The site on this (S)-ureidoglycine aminohydrolase cupin domain-containing protein posed a mixed chemical problem. Its strands displayed aromatic rings among glutamates and lysines, so an antibody Fv had to cover greasy surface without stranding charges. All structures and effects described here came from computation, not experiment.

Target: MMQKKKPTEEEITSTESWGTWSKEPSEFPWSYSEKETCLILEGEATVTAPDGQTISFEAGDLVTFEAGLECTWKIGKTIRKRYKFG

Starting Fv: VH: QVQLQQSGPRLVRPSQTLSLTCAISGDSISNIDAAWSWIRQSPSRGLEWLGRTYKMTSLHNDYAVSVKSRITVNPDTSRNQFTLQLNSVTPEDTALYYCARGLHEPPGGGGGAFDYWGQGTLVTVSS VL: QSALTQPASVSGSPGQSITISCTGTSSNNVKIMSVNWYQQHPDKAPKVLLYENSKRPSGVSSRFSGSKSGNTASLTISGLQAEDQADYHCSSFESFFGYVFGGGTKLTVL

Predicted structure:
């Protein structure tokens, strides 16, 4: 339900119209009613699923969270990302 | 200025459906940064969140486990309002009912504070 | 059932400081991460005082401050004033239960 990859230049360019979001170091619960795809521009975070599986990502990663995922976000360094739903 | 205006009957008979409406001004029910909740308050249970509706690319609802078998929250985008329907009420459903806006951060998340509340509607369930 | 525990009442005199606690219950395995605080005067809707444990919305006095240590959040009111006499509620979001509220704390200002 959680995947990351290094995006191609075309994939990076496609994110330029997406929404943007930033958050300082913090920890919060999250529930995905829709799939999120996000390009990490700055910072780092770790997301943990209820079964203990984790994904860690940083600037340069393209990250996907599938619909139905319930999780906890822990932001280690101020994150900036572009995101879209669906 | 965001304002939430409630309307609906104040007396409901046991076994009937409790229905309330919340009209929104100063914001849109389709605001991706917001979810629209119903919350009730009684002396015995205090504040109790019942459920919410929100829109991302599609419409979503979340309901409290305690009422999920009986509750529906319906948005009406054309009127910029949302409704509570609580079926099969008993005197235990007597409470002061509020609608409220909760902010998501980021969009689609949960846990934001309720920053705007309706005026409240005291609903009595009695014969 | 309430997943958050608050004292039923607290009291203080004008000018004093008081603290109201909000603790997640271990029996439901509730771990608070981000707590919101509300003030409610009689016959009024609740009003948000703090969000994300300690952040204040515009227009809320700096006399209201918050903190979180472990599974307990605290609201501190310094320089108590008569107008602070009200009910105070905490809330948190639990992904399996939605929003949960504490039972509320009645603050009496002598």
């Amino acid at each position: 339900m959680m995947q990351k990859k290094k995006p191609t230049e075309e994939e990076i360019t496609s994110t330029e119209s997406w929404g943007t979001w930033s958050k300082e170091p913090s920890e919060f619960p999250w529930s995905y009613s829709e799939k999120e795809t996000c390009l990490i521009l700055e910072g780092e975070a770790t997301v943990t699923a209820p079964d203990g599986q984790t994904i860690s990502f940083e600037a340069g990663d393209l990250v996907t969270f599938e619909a139905g995922l319930e999780c906890t976000w822990k932001i280690g360094k101020t994150i900036r990302k572009r995101y879209k739903f669906g | 200025q965001v304002q939430l205006q409630q309307s609906g009957p104040r007396l409901v008979r046991p076994s009937q459906t409790l229905s309330l409406t919340c009209a929104i001004s100063g914001d849109s029910i389709s605001n991706i940064d917001a979810a629209w909740s119903w919350i009730r308050q009684s002396p015995s249970r205090g504040l109790e969140w019942l459920g919410r509706t929100y829109k991302m690319t599609s419409l979503h609802n979340d309901y409290a486990v305690s009422v999920k078998s009986r509750i529906t929250v319906n948005p009406d985008t054309s009127r910029n309002q949302f409704t509570l329907q609580l079926n099969s009420v008993t005197p235990e459903d007597t409470a002061l009912y509020y609608c409220a806006r909760g902010l998501h951060e980021p969009p689609g998340g949960g846990g934001g504070a309720f920053d705007y509340w309706g005026q409240g509607t005291l609903v009595t369930v009695s014969s | 059932q309430s997943a958050l525990t608050q004292p039923a009442s607290v009291s203080g005199s004008p000018g004093q400081s008081i603290t109201i606690s909000c603790t997640g219950t271990s029996s439901n395995n509730v771990k608070i991460m981000s707590v919101n605080w509300y003030q409610q005067h009689p016959d009024k809707a609740p009003k948000v005082l703090l969000y994300e444990n300690s952040k204040r919305p515009s227009g809320v006095s700096s006399r209201f401050s918050g903190s979180k240590s472990g599974n307990t959040a605290s609201l501190t009111i310094s320089g108590l004033q008569a107008e602070d006499q009200a009910d105070y509620h905490c809330s948190s979001f639990e992904s399996f239960f939605g929003y949960v509220f504490g039972g509320g704390t009645k603050l009496t200002v002598l």

Binder residues carry HC or LC for heavy or light chain, numbered sequentially along each; unprefixed residues are the target's.

## Round 1

The starting design, as the current lead, received HC H60->Y and HC G108->R. The histidine had touched S33 and hydrogen-bonded to E34; the glycine had grazed W30. What the pair produced was far weaker predicted binding. No reliable pose emerged, so crowding by the larger side chains was only a guess.

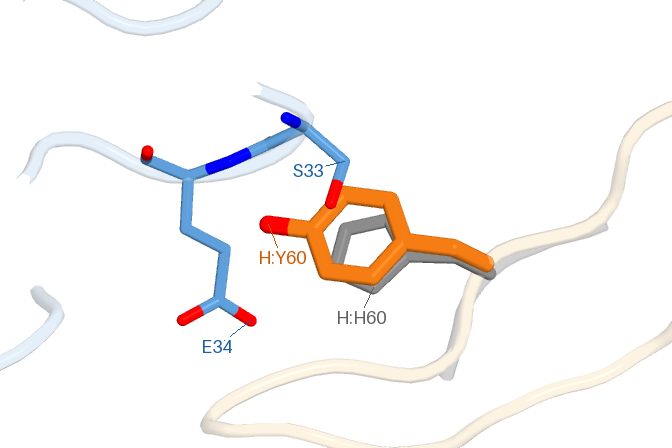
HC H60->Y overlaid on the earlier pose near S33 and E34, with the old side chain gray, the new orange and target residues blue. The close-ups each come from a single predicted structure, whose polar contacts are dashed; only those that persist from model to model count as bonds in the text.

## Round 2

HC P106->H, LC M33->Y and LC E94->P came together. The proline had rested on W30, the methionine on E27, F28, P29 and T72, while the glutamate lacked a steady partner. The computed call: better, making this the current lead.

HC H106 reached W21, F28 and W30 and hydrogen-bonded to K81, whereas the LC contacts were unchanged. A polar ring plausibly suited this aromatic patch with charged edges, though its contribution was not isolated.

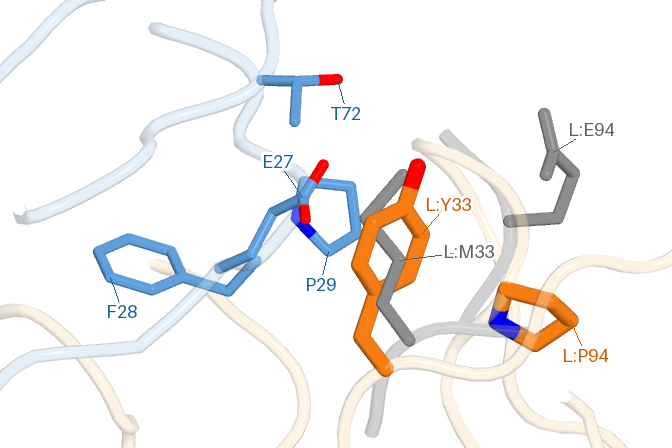
LC M33->Y and LC E94->P, shown with E27, F28, P29 and T72.

## Round 3

HC P107->N replaced a proline lying against W21, Y83 and F85, and LC K31->D reversed a charge paired with E27. Set against the target, the variant showed a loss in predicted affinity.

The pose shifted, the asparagine kept only W21, and the salt bridge vanished. Lost nonpolar contact and lost charge pairing could each have mattered.

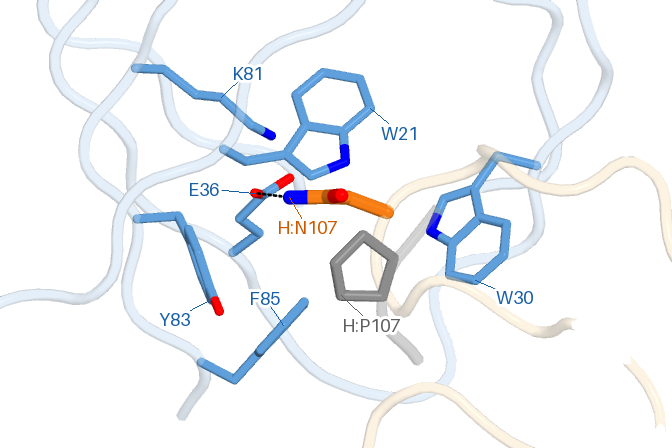
HC P107->N near W21, Y83 and F85, with the old binder overlaid on the new pose.

## Round 4

HC H60->K changed the histidine beside S33 and E34, and LC Y33->M removed the ring covering E27, F28, P29 and T72. In this variant, modeled recognition was poorer.

The lysine formed a salt bridge with E34 and the methionine kept the same neighbors, but HC Y54 lost its hydrogen bond to S33. An added charge pair apparently could not offset the other changes.

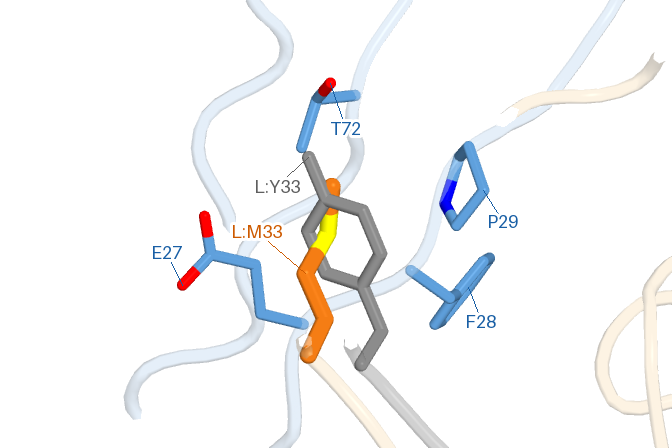
LC Y33->M beside E27, F28, P29 and T72.

## Round 5

HC G108->E enlarged a glycine skimming W30 and F85; LC K55->R replaced a lysine paired with E24 and close to K23. The modeled complex suggested looser binding than the current lead's.

The glutamate met W30 and Y32 and hydrogen-bonded to S33, but the arginine held no steady contact. Losing the salt bridge, or partly burying an acid, may have outweighed the gains.

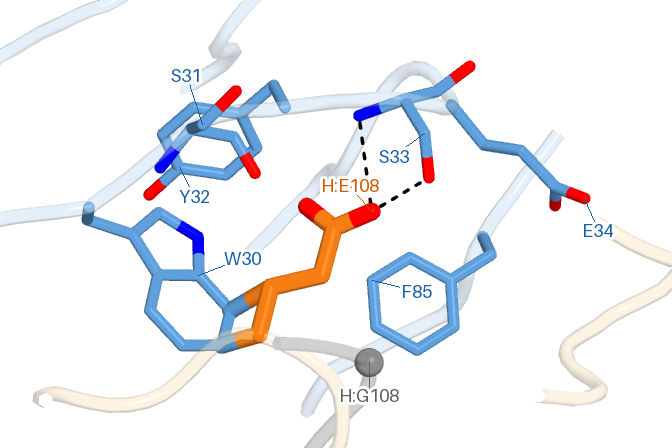
HC G108->E near W30, Y32 and S33.

## Round 6

Next came HC T57->H and LC F96->M. The threonine had touched F85 and held E34 through backbone and side chain; the phenylalanine had contacted P29, E70 and C71. Following these mutations, the Fv was expected to bind less tightly.

The histidine kept only the backbone bond, and the methionine lay against S31 and E70. The missing hydroxyl was one likely cost.

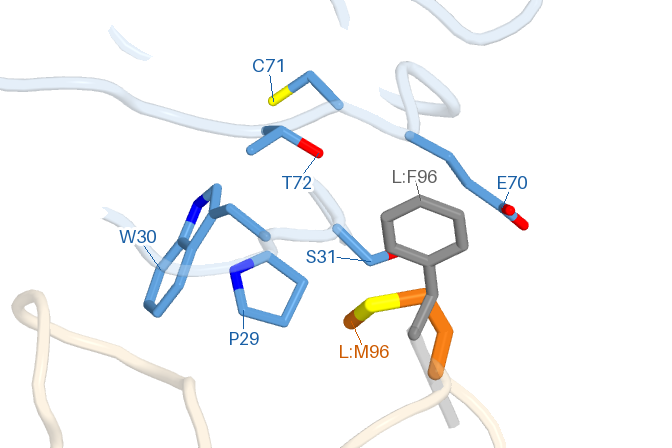
LC F96->M near P29, S31, E70 and C71.

## Round 7

LC F96->S removed the same ring from P29, E70 and C71, while LC F97->K replaced one that only brushed S31 and E70. What this produced was tighter predicted binding, and both mutations entered the current lead.

The serine settled against W30 and S31, the lysine against S31. Polar residues probably suited this edge near acidic E70 better than two phenyl rings.

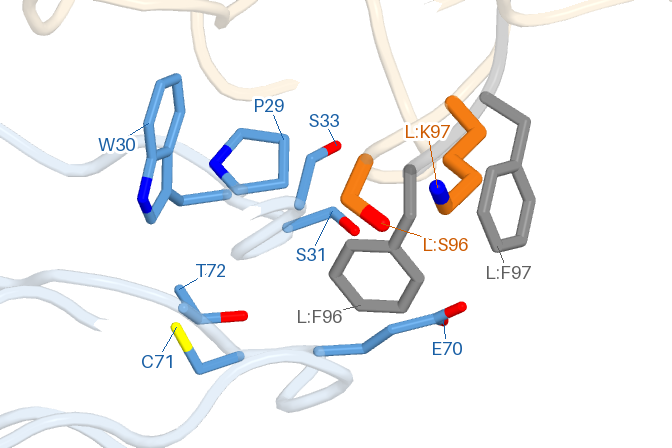
LC F96->S and LC F97->K near W30, S31 and E70.

## Round 8

HC T57->H again replaced the threonine at E34 and F85, now with HC G110->L at a glycine just reaching W30. The predicted verdict: worse.

The leucine gained nothing, and E34 lost its side-chain hydrogen bonds from both HC T57 and HC S58. Histidine seemed to disturb the hydroxyl pair holding that carboxylate.

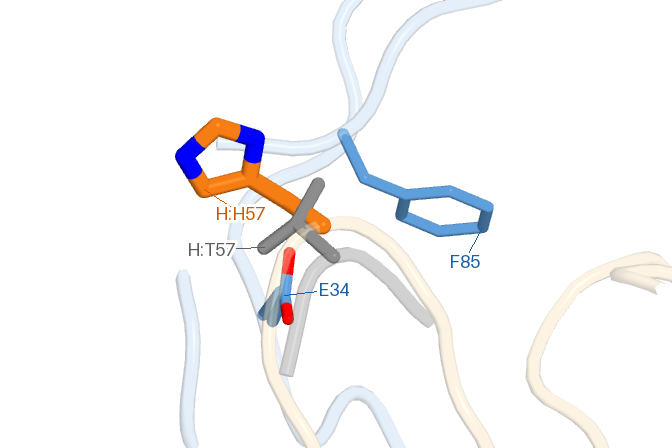
HC T57->H beside E34 and F85.

## Round 9

HC I32->M, HC T57->Y and HC P107->R all altered neighbors of F85; the threonine had also held E34, and the proline had met W21 and Y83. Against the target, this variant showed a large loss in computed affinity. It could not be placed reliably, leaving no contacts to explain why.

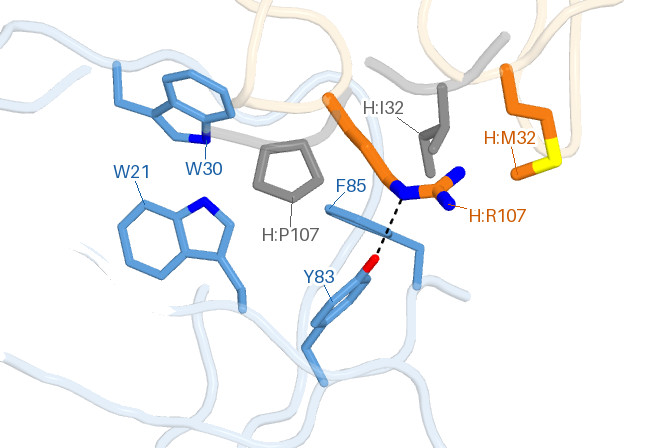
HC P107->R and HC I32->M, shown with W21, W30, Y83 and F85.

## Round 10

HC M56->L changed a residue lying against E34 and F85, and HC G109->L one scarcely touching W30. Modeled recognition was better, and the variant became the current lead.

HC L56 kept its partners, HC L109 covered F28 and W30, and HC H106 traded F28 for Y83 and F85. Burying more aromatic surface was a plausible benefit, although neither leucine was tested alone.

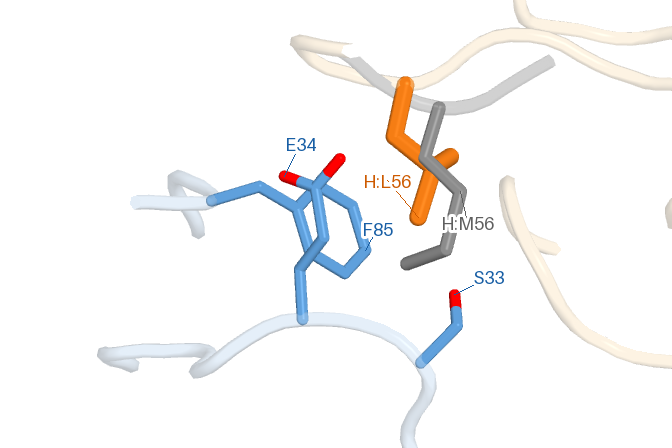
HC M56->L near S33, E34 and F85.

## Round 11

HC H106->G removed a ring that contacted W21, W30, Y83 and F85 and hydrogen-bonded to E36 and K81. LC F93->I removed another from P29. The model suggested that the pair loosened binding.

The glycine offered only a backbone hydrogen bond to W21, and the isoleucine hardly reached P29. Both probably left space unfilled.

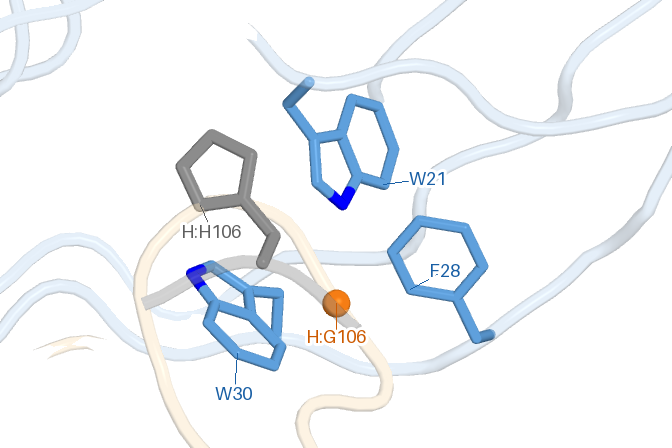
HC H106->G near W21, F28 and W30, with the old binder overlaid on the new pose.

## Round 12

HC H60->K, at the S33 and E34 contact, was paired with HC L109->G, at the leucine covering F28 and W30. Afterward, the Fv was expected to bind far less tightly.

The lysine again paired with E34 while HC Y54 lost S33. The glycine only grazed W30, and HC H106 lost E36 and Y83, suggesting damage to both polar and aromatic patches.

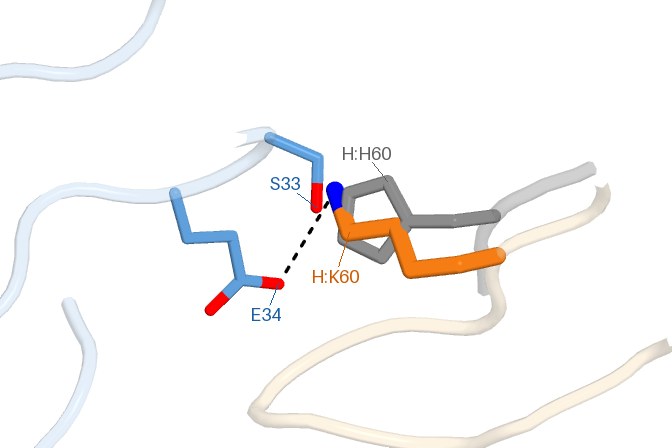
HC H60->K beside S33 and E34.

## Round 13

HC H60->K returned beside S33 and E34, with HC P107->L replacing the proline on Y83 and F85. What they produced was much weaker modeled binding.

The lysine's salt bridge formed, but the leucine exchanged Y83 for W30. HC E105 lost K23, HC H106 lost K81 and HC L109 lost F28, hinting that proline's rigidity had organized the loop.

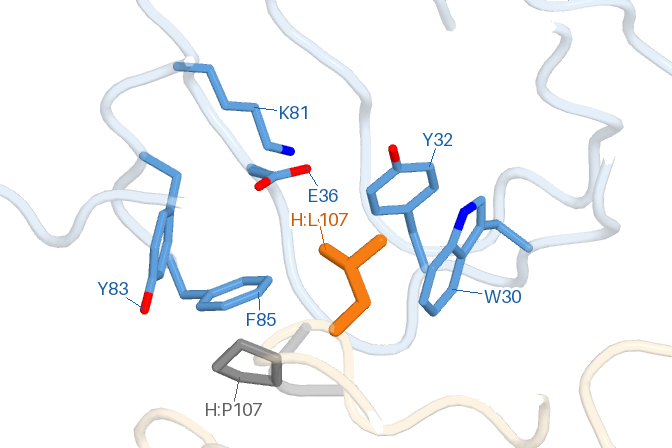
HC P107->L near W30, Y83 and F85.

## Round 14

HC H60->N and HC H106->V replaced two histidines, the first at S33 and E34, the second spanning the aromatic patch, E36 and K81. The computed call: far worse.

The asparagine hydrogen-bonded to S33 and E34, but the valine retained only W30. Short and nonpolar, it presumably could not reproduce histidine's double role.

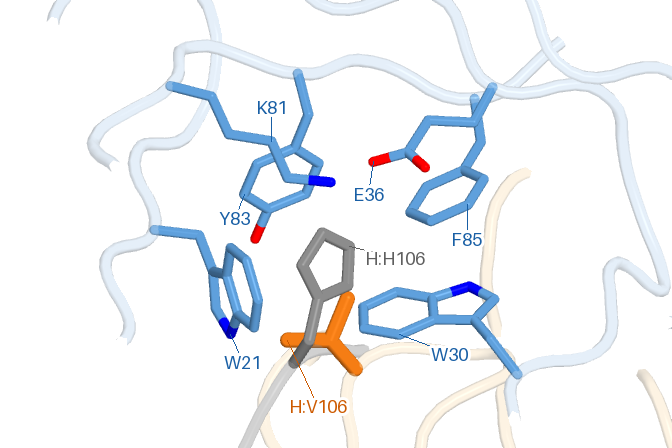
HC H106->V among W21, W30, E36, K81, Y83 and F85.

## Round 15

HC S58->R replaced a serine hydrogen-bonded to E34, and HC H106->D the histidine linking the aromatics with E36 and K81. Judged against the target, the variant lost predicted affinity.

The arginine kept only the backbone bond. The aspartate touched W21 and W30 without hydrogen bonds, and was probably a poor neighbor for acidic E36.

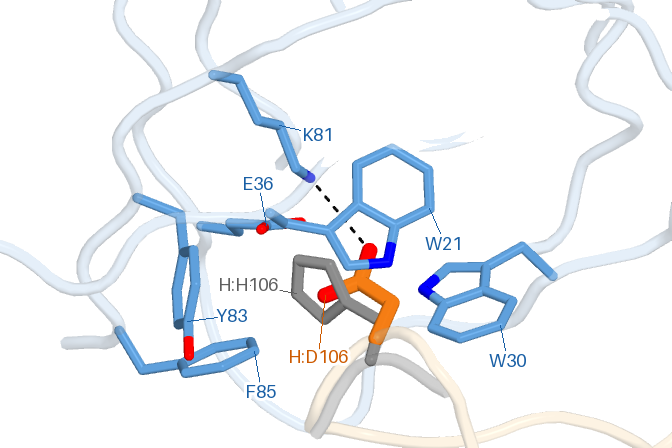
HC H106->D near W21, W30, E36 and K81.

## Round 16

LC Y33->F trimmed the tyrosine over E27, F28 and P29; LC S96->K replaced a serine that touched W30 and by now hydrogen-bonded to S31. Predicted recognition was about the same, and the current lead stayed.

The phenylalanine kept those neighbors, suggesting a dispensable hydroxyl. The lysine's new salt bridge with E70 may have balanced the lost hydrogen bonds.

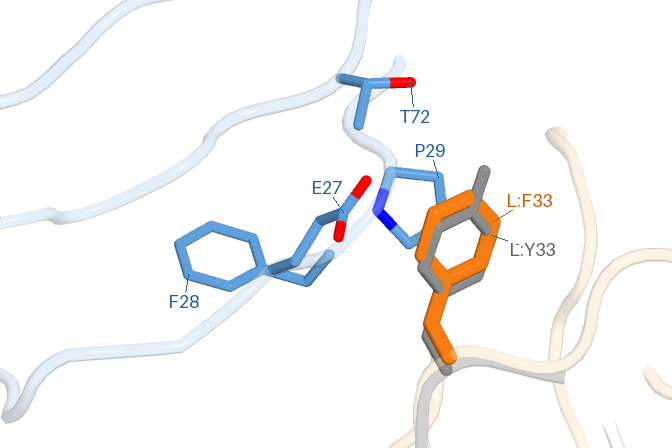
LC Y33->F beside E27, F28 and P29.

## Round 17

HC Y54->Q, LC F93->L and LC S95->V changed, respectively, a hydrogen-bond partner of S33, a ring on P29 and a serine grazing P29. The modeled complex suggested much looser binding.

The leucine still met P29, but neither glutamine nor valine held steady contact. Losing the S33 bond likely contributed.

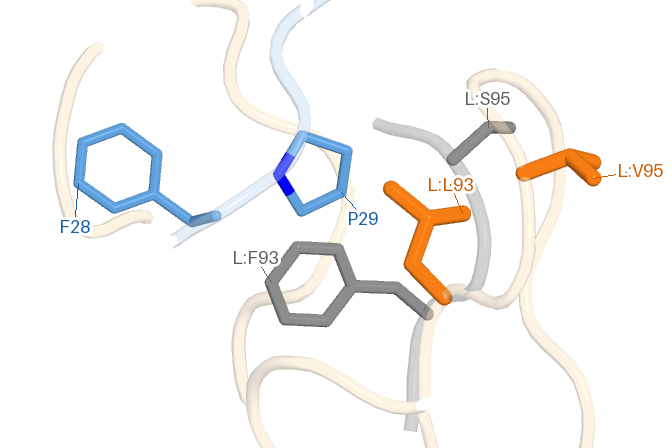
LC F93->L and LC S95->V near F28 and P29.

## What the predictions favored

The best design was that of round 10, carrying HC M56->L, HC P106->H, HC G109->L, LC M33->Y, LC E94->P, LC F96->S and LC F97->K. It ranked far above the start, with a moderately confident predicted interface.

Final Fv: VH: QVQLQQSGPRLVRPSQTLSLTCAISGDSISNIDAAWSWIRQSPSRGLEWLGRTYKLTSLHNDYAVSVKSRITVNPDTSRNQFTLQLNSVTPEDTALYYCARGLHEHPGLGGGAFDYWGQGTLVTVSS VL: QSALTQPASVSGSPGQSITISCTGTSSNNVKIYSVNWYQQHPDKAPKVLLYENSKRPSGVSSRFSGSKSGNTASLTISGLQAEDQADYHCSSFPSSKGYVFGGGTKLTVL

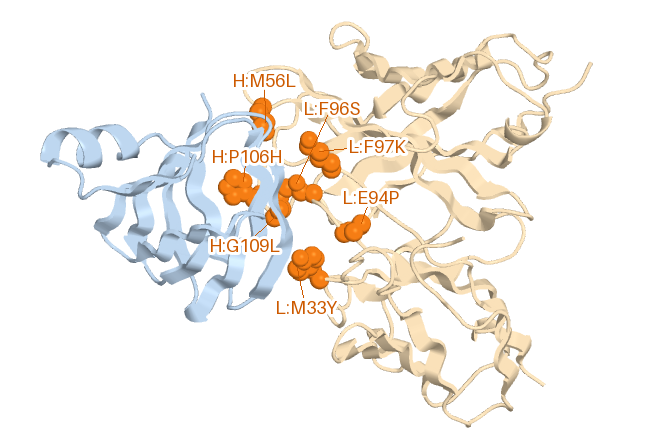
The final complex, with the target pale blue, the binder pale orange and side chains differing from the start as orange spheres.

Because mutations always came in groups, individual preferences remained inferences. Over the aromatic patch, the predictions favored a hydrogen-bonding ring at HC H106, rigid HC P107 and aliphatic HC L109. Around S33 and E34, they favored small hydroxyls at HC T57 and HC S58, flanked by the polar rings of HC Y54 and HC H60, with HC L56 against F85.

At the rim, they favored rings at LC Y33 and LC F93 over P29, a polar residue at LC 96, and complementary charges: LC K31 with E27, LC K55 with E24 and, in the final model, LC K97 with E70. They disfavored variants that enlarged HC T57, HC S58 or HC G108, or replaced HC H60, HC H106 or HC P107, even when a new salt bridge came with the exchange.